Student: An arginine at the end of a hydrophobic stretch of helix stands out in this site on the target, an MPN domain-containing protein.

The target sequence is: MKRTQDLKAQYQLQMDEEGILLAAATILEQRLQRQGRIHSPDQAGDYLIARCAHLPHEVFGVVFLDTKHHILATEHLFFGTIDGCEVHPRVVAKRALDLNAAAVILFHNHPSGNPEPSNADQQITDRLTQALALLDIRVLDHLVIGGRQHTSLAARGWS

The starting 80-residue minibinder is: SAEAERRMLARVKMMTQYILDLFEYAGKQNLLDRELYEEIKGLLELGLRKAKTAARKKTYRQAIARLEELWEEFERRMAQ

A model of the two together, with the target as the first chain:
């Protein structure tokens, strides 16, 4: 055992309440990222509600999946409203390639609690689908999270 | 200060609910085990011991009780 690991254990025992809560959340997040899978819009919705329903601001993120739909990573890549051209396909593509992802699920939350998709949501979904298709990476869905509700663009007939 | 306590209480409520949501989802995915349950419970119990107000302590106690319910539901389902 290295001295650095012993110091980390001692430091964790000195955590304040914020650090304790973050440690618990991190352990669970890591369990889900290593062993979790997504095979349906309902599973994706449940997962993403857990990951982002509590956020006080709008976040756009990506769930990166392997060929068997295991979760490789869940990343919040852009912050702020989608309609401001803040989502850049090259950033998503780079992360997908770095992770060897075969597929992605797009998501964002509405702090208002309204899970209704906008035209901007459809437009960015189309743009990312076209960009990632060149790399043989599929966009499976885009989920809009509003509070404890979700809307799947794929279930609404997006294609 | 009272303002700082209101912010901290809100943060504790938000984070404990987030932890419970993740734990519940992990249960639905059959990713729970006793070691994980005891680790999360131990951290929430540590938070309870460090909390300095009755309101924050109440929040931790409620979260621990809910975690125990989720774990028992998981065990019951896995016994089927």
């Amino acid at each position: 055992m290295k001295r650095t690991q012993d110091l980390k254990a001692q430091y964790q025992l000195q955590m304040d309440e914020e650090g304790i809560l973050l440690a618990a959340a991190t352990i669970l997040e890591q369990r889900l990222q290593r062993q979790g899978r997504i095979h349906s819009p309902d599973q994706a919705g449940d997962y993403l509600i857990a990951r982002c329903a509590h956020l006080p601001h709008e976040v756009f993120g990506v769930v990166f999946l392997d060929t068997k739909h295991h979760i490789l990573a869940t990343e919040h890549l852009f912050f702020g409203t989608i309609d401001g051209c803040e989502v850049h396909p090259r950033v998503v593509a780079k992360r997908a390639l770095d992770l060897n992802a075969a597929a992605v699920i797009l998501f964002h939350n509405h702090p208002s609690g309204n899970p209704e998709p906008s035209n901007a949501d459809q437009q960015i979904t189309d743009r990312l689908t076209q960009a990632l298709a060149l790399l043989d990476i599929r966009v499976l869905d885009h989920l809009v999270i509003g509070g404890r509700q979700h809307t799947s663009l794929a279930a609404r007939g997006w294609s | 200060s009272a303002e700082a306590e209101r912010r901290m209480l809100a943060r504790v409520k938000m984070m404990t609910q987030y932890i419970l949501d993740l734990f519940e989802y992990a249960g639905k995915q059959n990713l729970l085990d006793r070691e994980l349950y005891e680790e999360i419970k131990g951290l929430l119990e540590l938070g309870l011991r460090k909390a300095k107000t009755a309101a924050r302590k109440k929040t931790y106690r409620q979260a621990i009780a809910r975690l125990e319910e989720l774990w028992e539901e998981f065990e019951r389902r896995m016994a089927q």

How do they meet?

Tutor: That is target Arg31, which meets a binder loop while two binder helices cover the stretch from target Ile20 to Leu32. All structures and binding effects here are computed, not measured.

Student: Is the binder replacement leucine 31 to methionine expected to enhance or reduce affinity?

Tutor: Expected to enhance it, so it is carried forward. Methionine keeps leucine's contacts with target Arg31, Leu32 and Gln35, perhaps fitting better through its flexibility. Binder Tyr25 also gains a hydrogen bond to target Gln43.

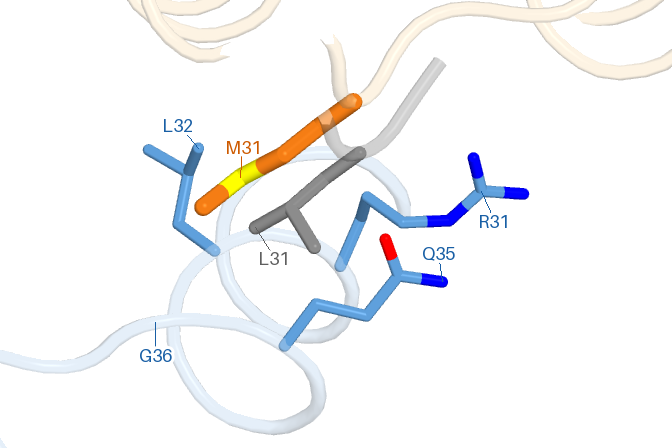
Leucine 31 (gray) to methionine (orange), with target Arg31, Leu32 and Gln35 in blue. Each close-up shows one of several predicted models, with close polar atoms joined by dashes; the text follows the consensus of the predictions, so the two can differ.

Student: Briefly: methionine 15 to isoleucine, lysine 50 to tyrosine, and binding?

Tutor: No predicted effect, so neither stays. Isoleucine adds contact with target Leu22, while tyrosine loses lysine's hydrogen bonds to the backbone of target Leu13 and Met15. The changes may cancel.

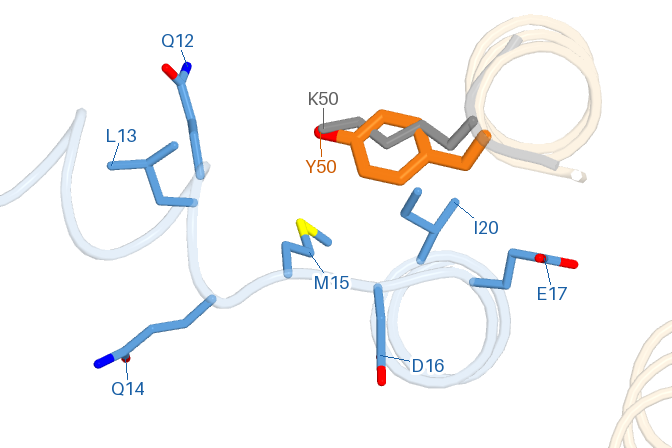
Lysine 50 to tyrosine, near target Leu13, Met15 and Ile20.

Student: Say we change tyrosine 25 to phenylalanine. Gain, loss, or no real change?

Tutor: A predicted loss. The ring still meets target Leu32, Asp46 and Tyr47, but loses Ala50 and the Gln43 hydrogen bond. The hydroxyl may help seat it.

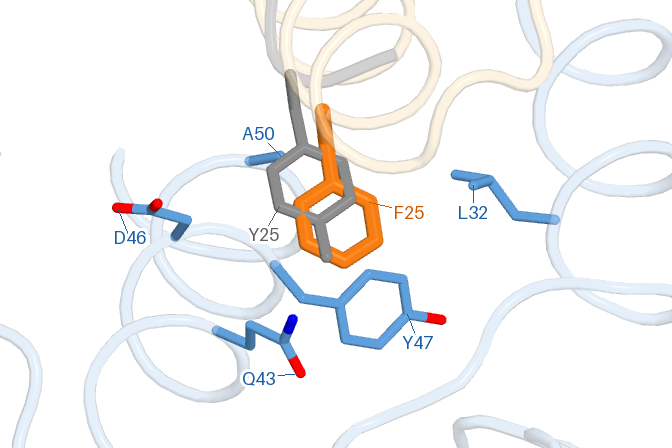
Tyrosine 25 to phenylalanine, among target Leu32, Gln43 and Tyr47.

Student: Would methionine 14 to arginine keep, gain or lose binding?

Tutor: Likely keep it. Methionine rests against target His54, whereas arginine only grazes His54 and Pro56, suggesting that this contact matters little.

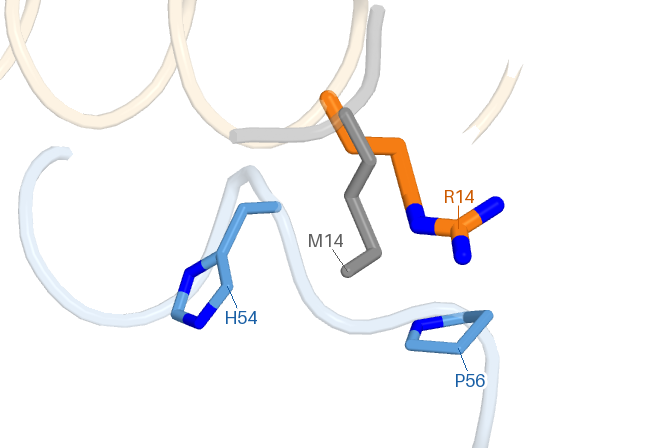
Methionine 14 to arginine, beside target His54 and Pro56.

Student: Should aspartate 21 to proline with leucine 43 to phenylalanine enhance or reduce affinity?

Tutor: Expected to reduce it greatly. Phenylalanine adds target Ile27, but proline forfeits a salt bridge to target Arg148. Lacking a backbone amide hydrogen, proline may also distort the binder's first helix, though this round cannot separate the replacements.

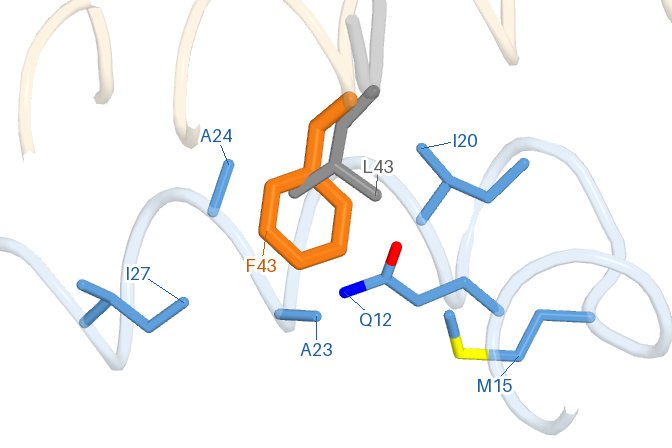
Leucine 43 to phenylalanine, near target Ile20, Ala24 and Ile27.

Student: Briefly: aspartate 33 to glutamate and binding?

Tutor: No modelled effect. Either acid forms a salt bridge with target Arg31. Binder Tyr25 loses its bond to target Gln43, so that bond alone seems dispensable.

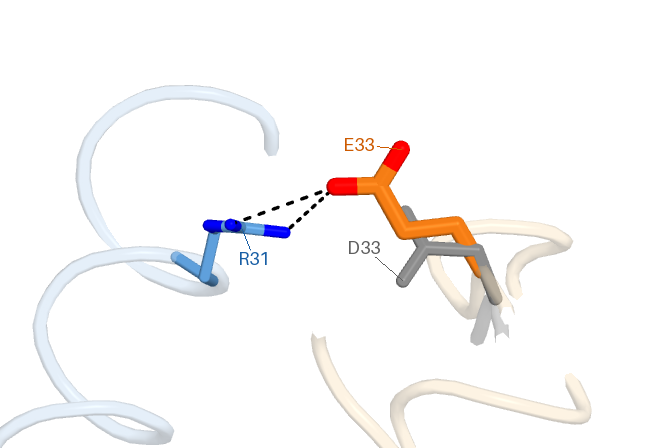
Aspartate 33 to glutamate, beside target Arg31.

Student: Say we make leucine 43 to phenylalanine alone. Gain, loss, or neither?

Tutor: No real change is predicted. The ring keeps target Gln12, Ile20, Ala23 and Ala24 and adds Ile27 without benefit. That points to proline as the cause of the earlier loss.

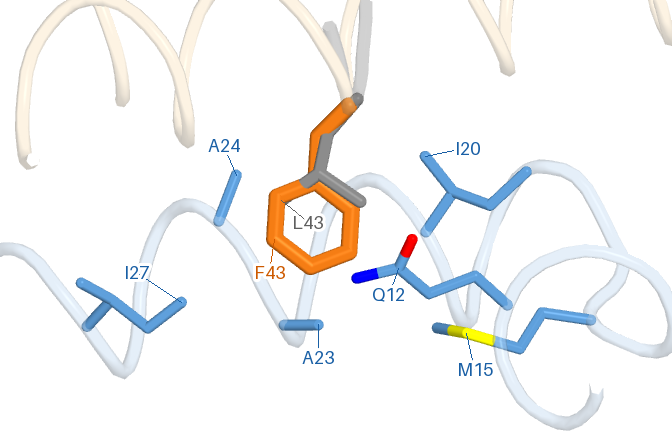
Leucine 43 to phenylalanine, with target Gln12, Ile20, Ala23 and Ile27.

Student: Would arginine 11 to phenylalanine with methionine 31 to leucine keep, gain or lose binding?

Tutor: Likely lose binding. Phenylalanine stays against target Glu18 and adds Leu21, while leucine keeps methionine's partners. Undoing the first round's gain could account for the loss by itself.

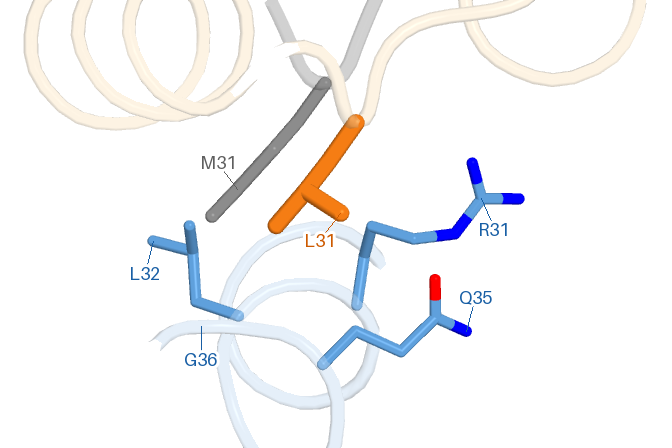
Methionine 31 to leucine, near target Arg31, Leu32 and Gln35.

Student: Is glutamine 29 to glutamate with threonine 59 to valine expected to enhance or reduce affinity?

Tutor: Expected to enhance it, and both join the best design so far. Glutamine only brushes target Gln43, whereas glutamate, a good acceptor, hydrogen-bonds to target His39. Neither residue at binder position 59 has a lasting target contact, but valine's share cannot be ruled out.

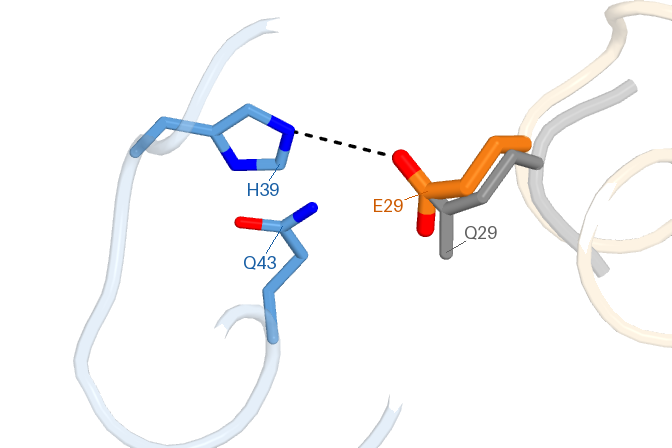
Glutamine 29 to glutamate, with target His39 and Gln43.

Student: Briefly: glycine 47 to alanine and binding?

Tutor: No computed effect. Both residues only skim target Glu17 and Ile20, so the extra methyl apparently finds little to grip.

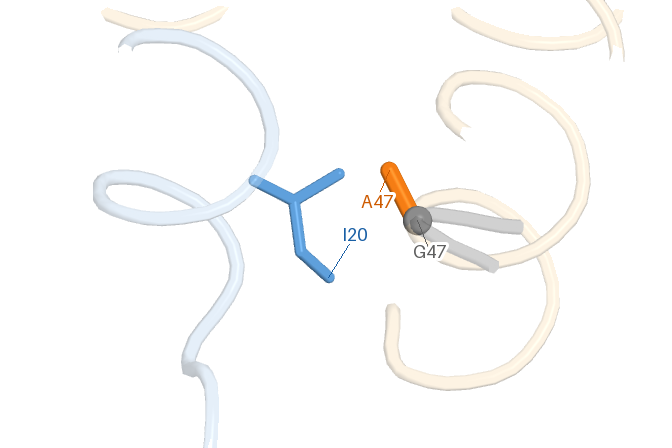
Glycine 47 to alanine, near target Ile20.

Student: Say we change methionine 31 to lysine. Gain, loss, or no real change?

Tutor: A large predicted loss. Lysine holds on to target Arg31 and bonds to the backbone of target Arg34, but leaves Leu32 and Gln35. A charged tip probably suits that surface poorly.

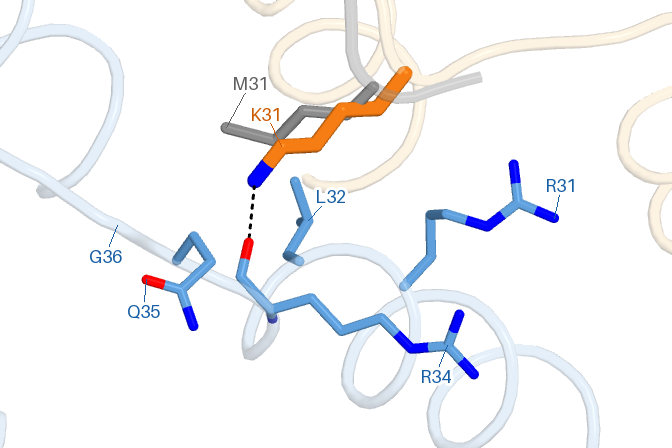
Methionine 31 to lysine, among target Arg31, Leu32, Arg34 and Gln35.

Student: Would arginine 11 to phenylalanine with methionine 31 to isoleucine keep, gain or lose binding?

Tutor: Likely lose binding. Phenylalanine gives up the salt bridge to target Glu18. Branched isoleucine retains the backbone hydrogen bond but no longer nestles against target Arg31 or Leu32. Either could be responsible.

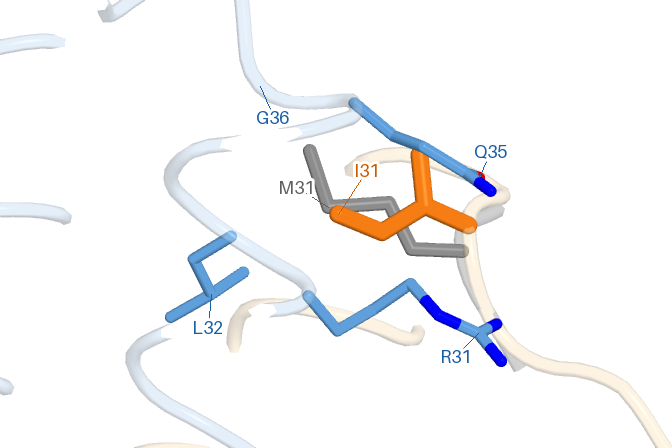
Methionine 31 to isoleucine, near target Arg31, Leu32 and Gln35.

Student: Should leucine 46 to tyrosine enhance or reduce affinity?

Tutor: Expected to do neither. Tyrosine keeps target Ile20 and reaches Met15, but binder Lys50 loses its bond to that methionine's backbone, possibly an even trade.

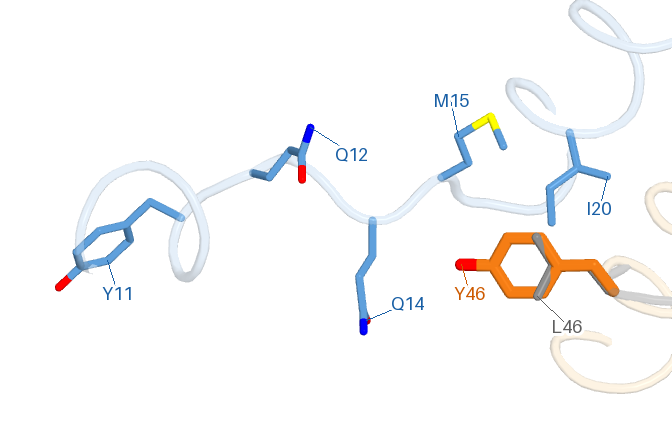
Leucine 46 to tyrosine, beside target Met15 and Ile20.

Student: Briefly: leucine 36 to phenylalanine and binding?

Tutor: No predicted effect. The ring keeps target Leu28 and Arg31 and adds Ile27, while binder Leu22 and Ile40 lose target Ala25 and Ala24, respectively. Extra bulk seems merely to redistribute the packing.

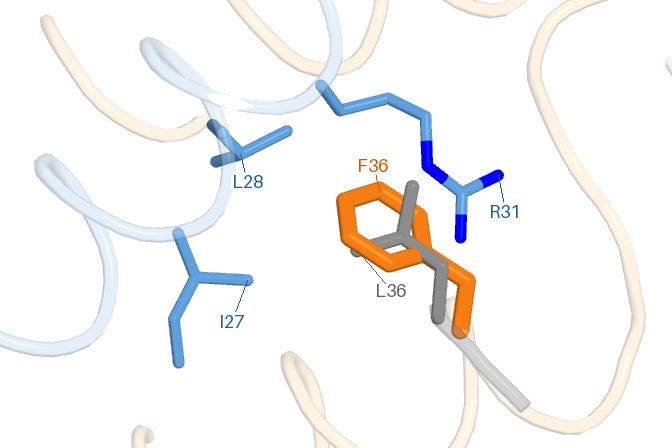
Leucine 36 to phenylalanine, with target Ile27, Leu28 and Arg31.

Student: Say we change tyrosine 25 to methionine. Gain, loss, or neither?

Tutor: A large predicted loss. Methionine retains target Leu32 but loses Gln43, Asp46, Tyr47 and Ala50, and the binder shifts. Since phenylalanine costs less, a broad ring appears important for spanning this patch.

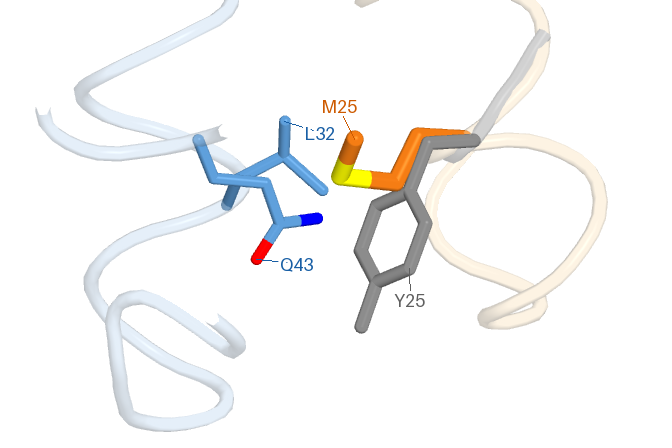
Tyrosine 25 to methionine, near target Leu32 and Gln43, with the old binder overlaid on the new pose.

Student: Would tyrosine 18 to histidine keep, gain or lose binding?

Tutor: Likely keep it. Tyrosine hydrogen-bonds to target Glu29 and Arg51; histidine bonds to Glu29, His54 and the Ala50 backbone. One polar ring seems able to stand in for the other.

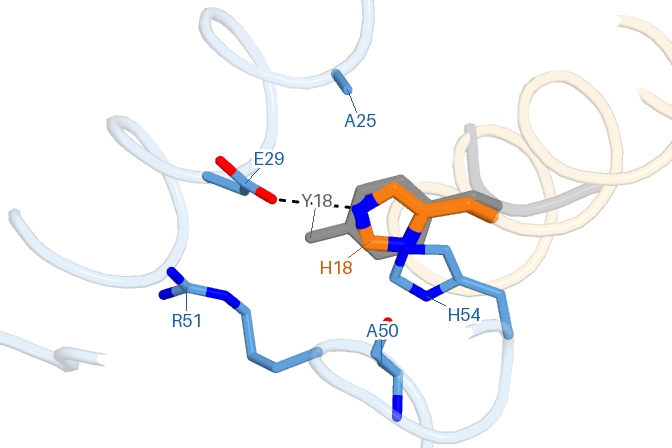
Tyrosine 18 to histidine, among target Glu29, Ala50, Arg51 and His54.

Student: Should aspartate 21 to glutamate with methionine 31 to leucine enhance or reduce affinity?

Tutor: Expected to reduce it greatly. Glutamate loses aspartate's contact with target Ala50, and the binder shifts, breaking its Tyr18 bond to target Arg51. Leucine keeps methionine's partners but is already disfavored, so both may contribute.

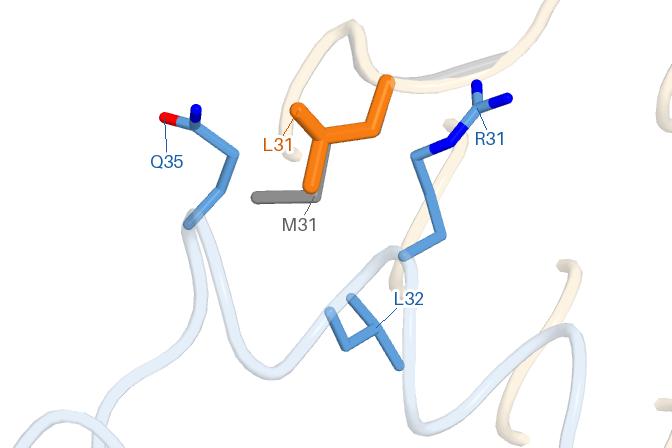
Methionine 31 to leucine, near target Arg31, Leu32 and Gln35, with the old binder overlaid on the new pose.

Student: Briefly: leucine 22 to alanine and binding?

Tutor: Predicted to impair it severely. Leucine spans target Ala25, Leu28 and Ala50. Alanine reaches only Leu28, probably leaving a cavity in the hydrophobic center of the interface.

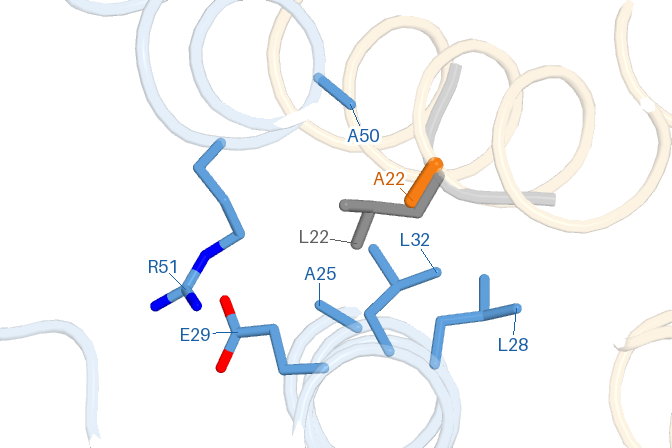
Leucine 22 to alanine, among target Ala25, Leu28 and Ala50.

Student: Say we change alanine 51 to arginine. Gain, loss, or no real change?

Tutor: No real change is predicted. Like alanine, arginine hardly reaches target Glu17, and forms no salt bridge despite its opposite charge.

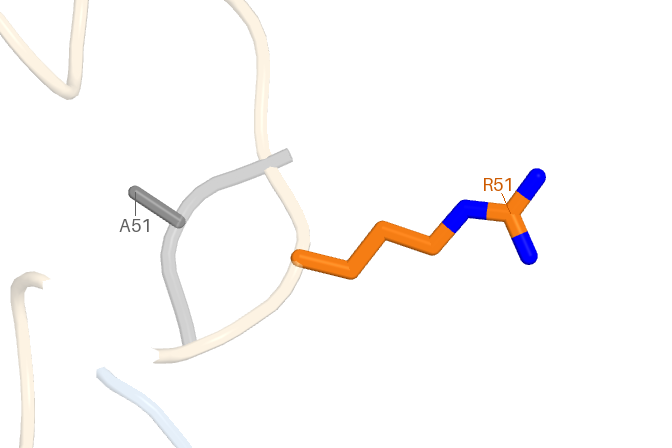
Alanine 51 to arginine, with the old binder overlaid on the new pose and no target residue close enough to draw.

Student: Which design is best overall?

Tutor: The one combining leucine 31 to methionine, glutamine 29 to glutamate and threonine 59 to valine. Its interface is confidently modelled, and its predicted binding is far better than the starting design's.

Its sequence is: SAEAERRMLARVKMMTQYILDLFEYAGKENMLDRELYEEIKGLLELGLRKAKTAARKKVYRQAIARLEELWEEFERRMAQ

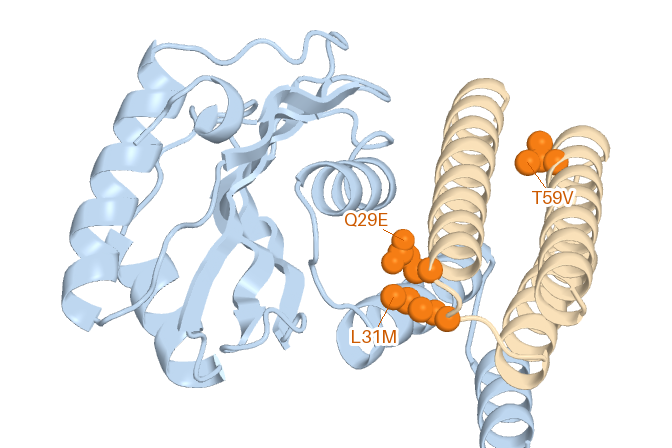
The final complex, with the target pale blue, the binder pale orange and the changed side chains as orange spheres.

Student: What does this target want from a binder?

Tutor: The predictions favor a substantial hydrophobic side chain such as leucine at binder position 22, against target Ala25, Leu28 and Ala50. They favor tyrosine at 25, bridging target Leu32 and Tyr47, and methionine at 31, along target Arg31, Leu32 and Gln35. Glutamate at 29, facing target His39, is favored too, though its effect is seen only alongside valine at 59. Binder position 18 accepts tyrosine or histidine, and 33 either acid.

They argue against shrinking binder Leu22, removing the ring or hydroxyl of Tyr25, or putting lysine at 31. Aspartate looks safest at 21, since proline and glutamate each appear in a pair that fares far worse. Larger rings at binder positions 36, 43 and 46 touch more of the target but bring no predicted gain.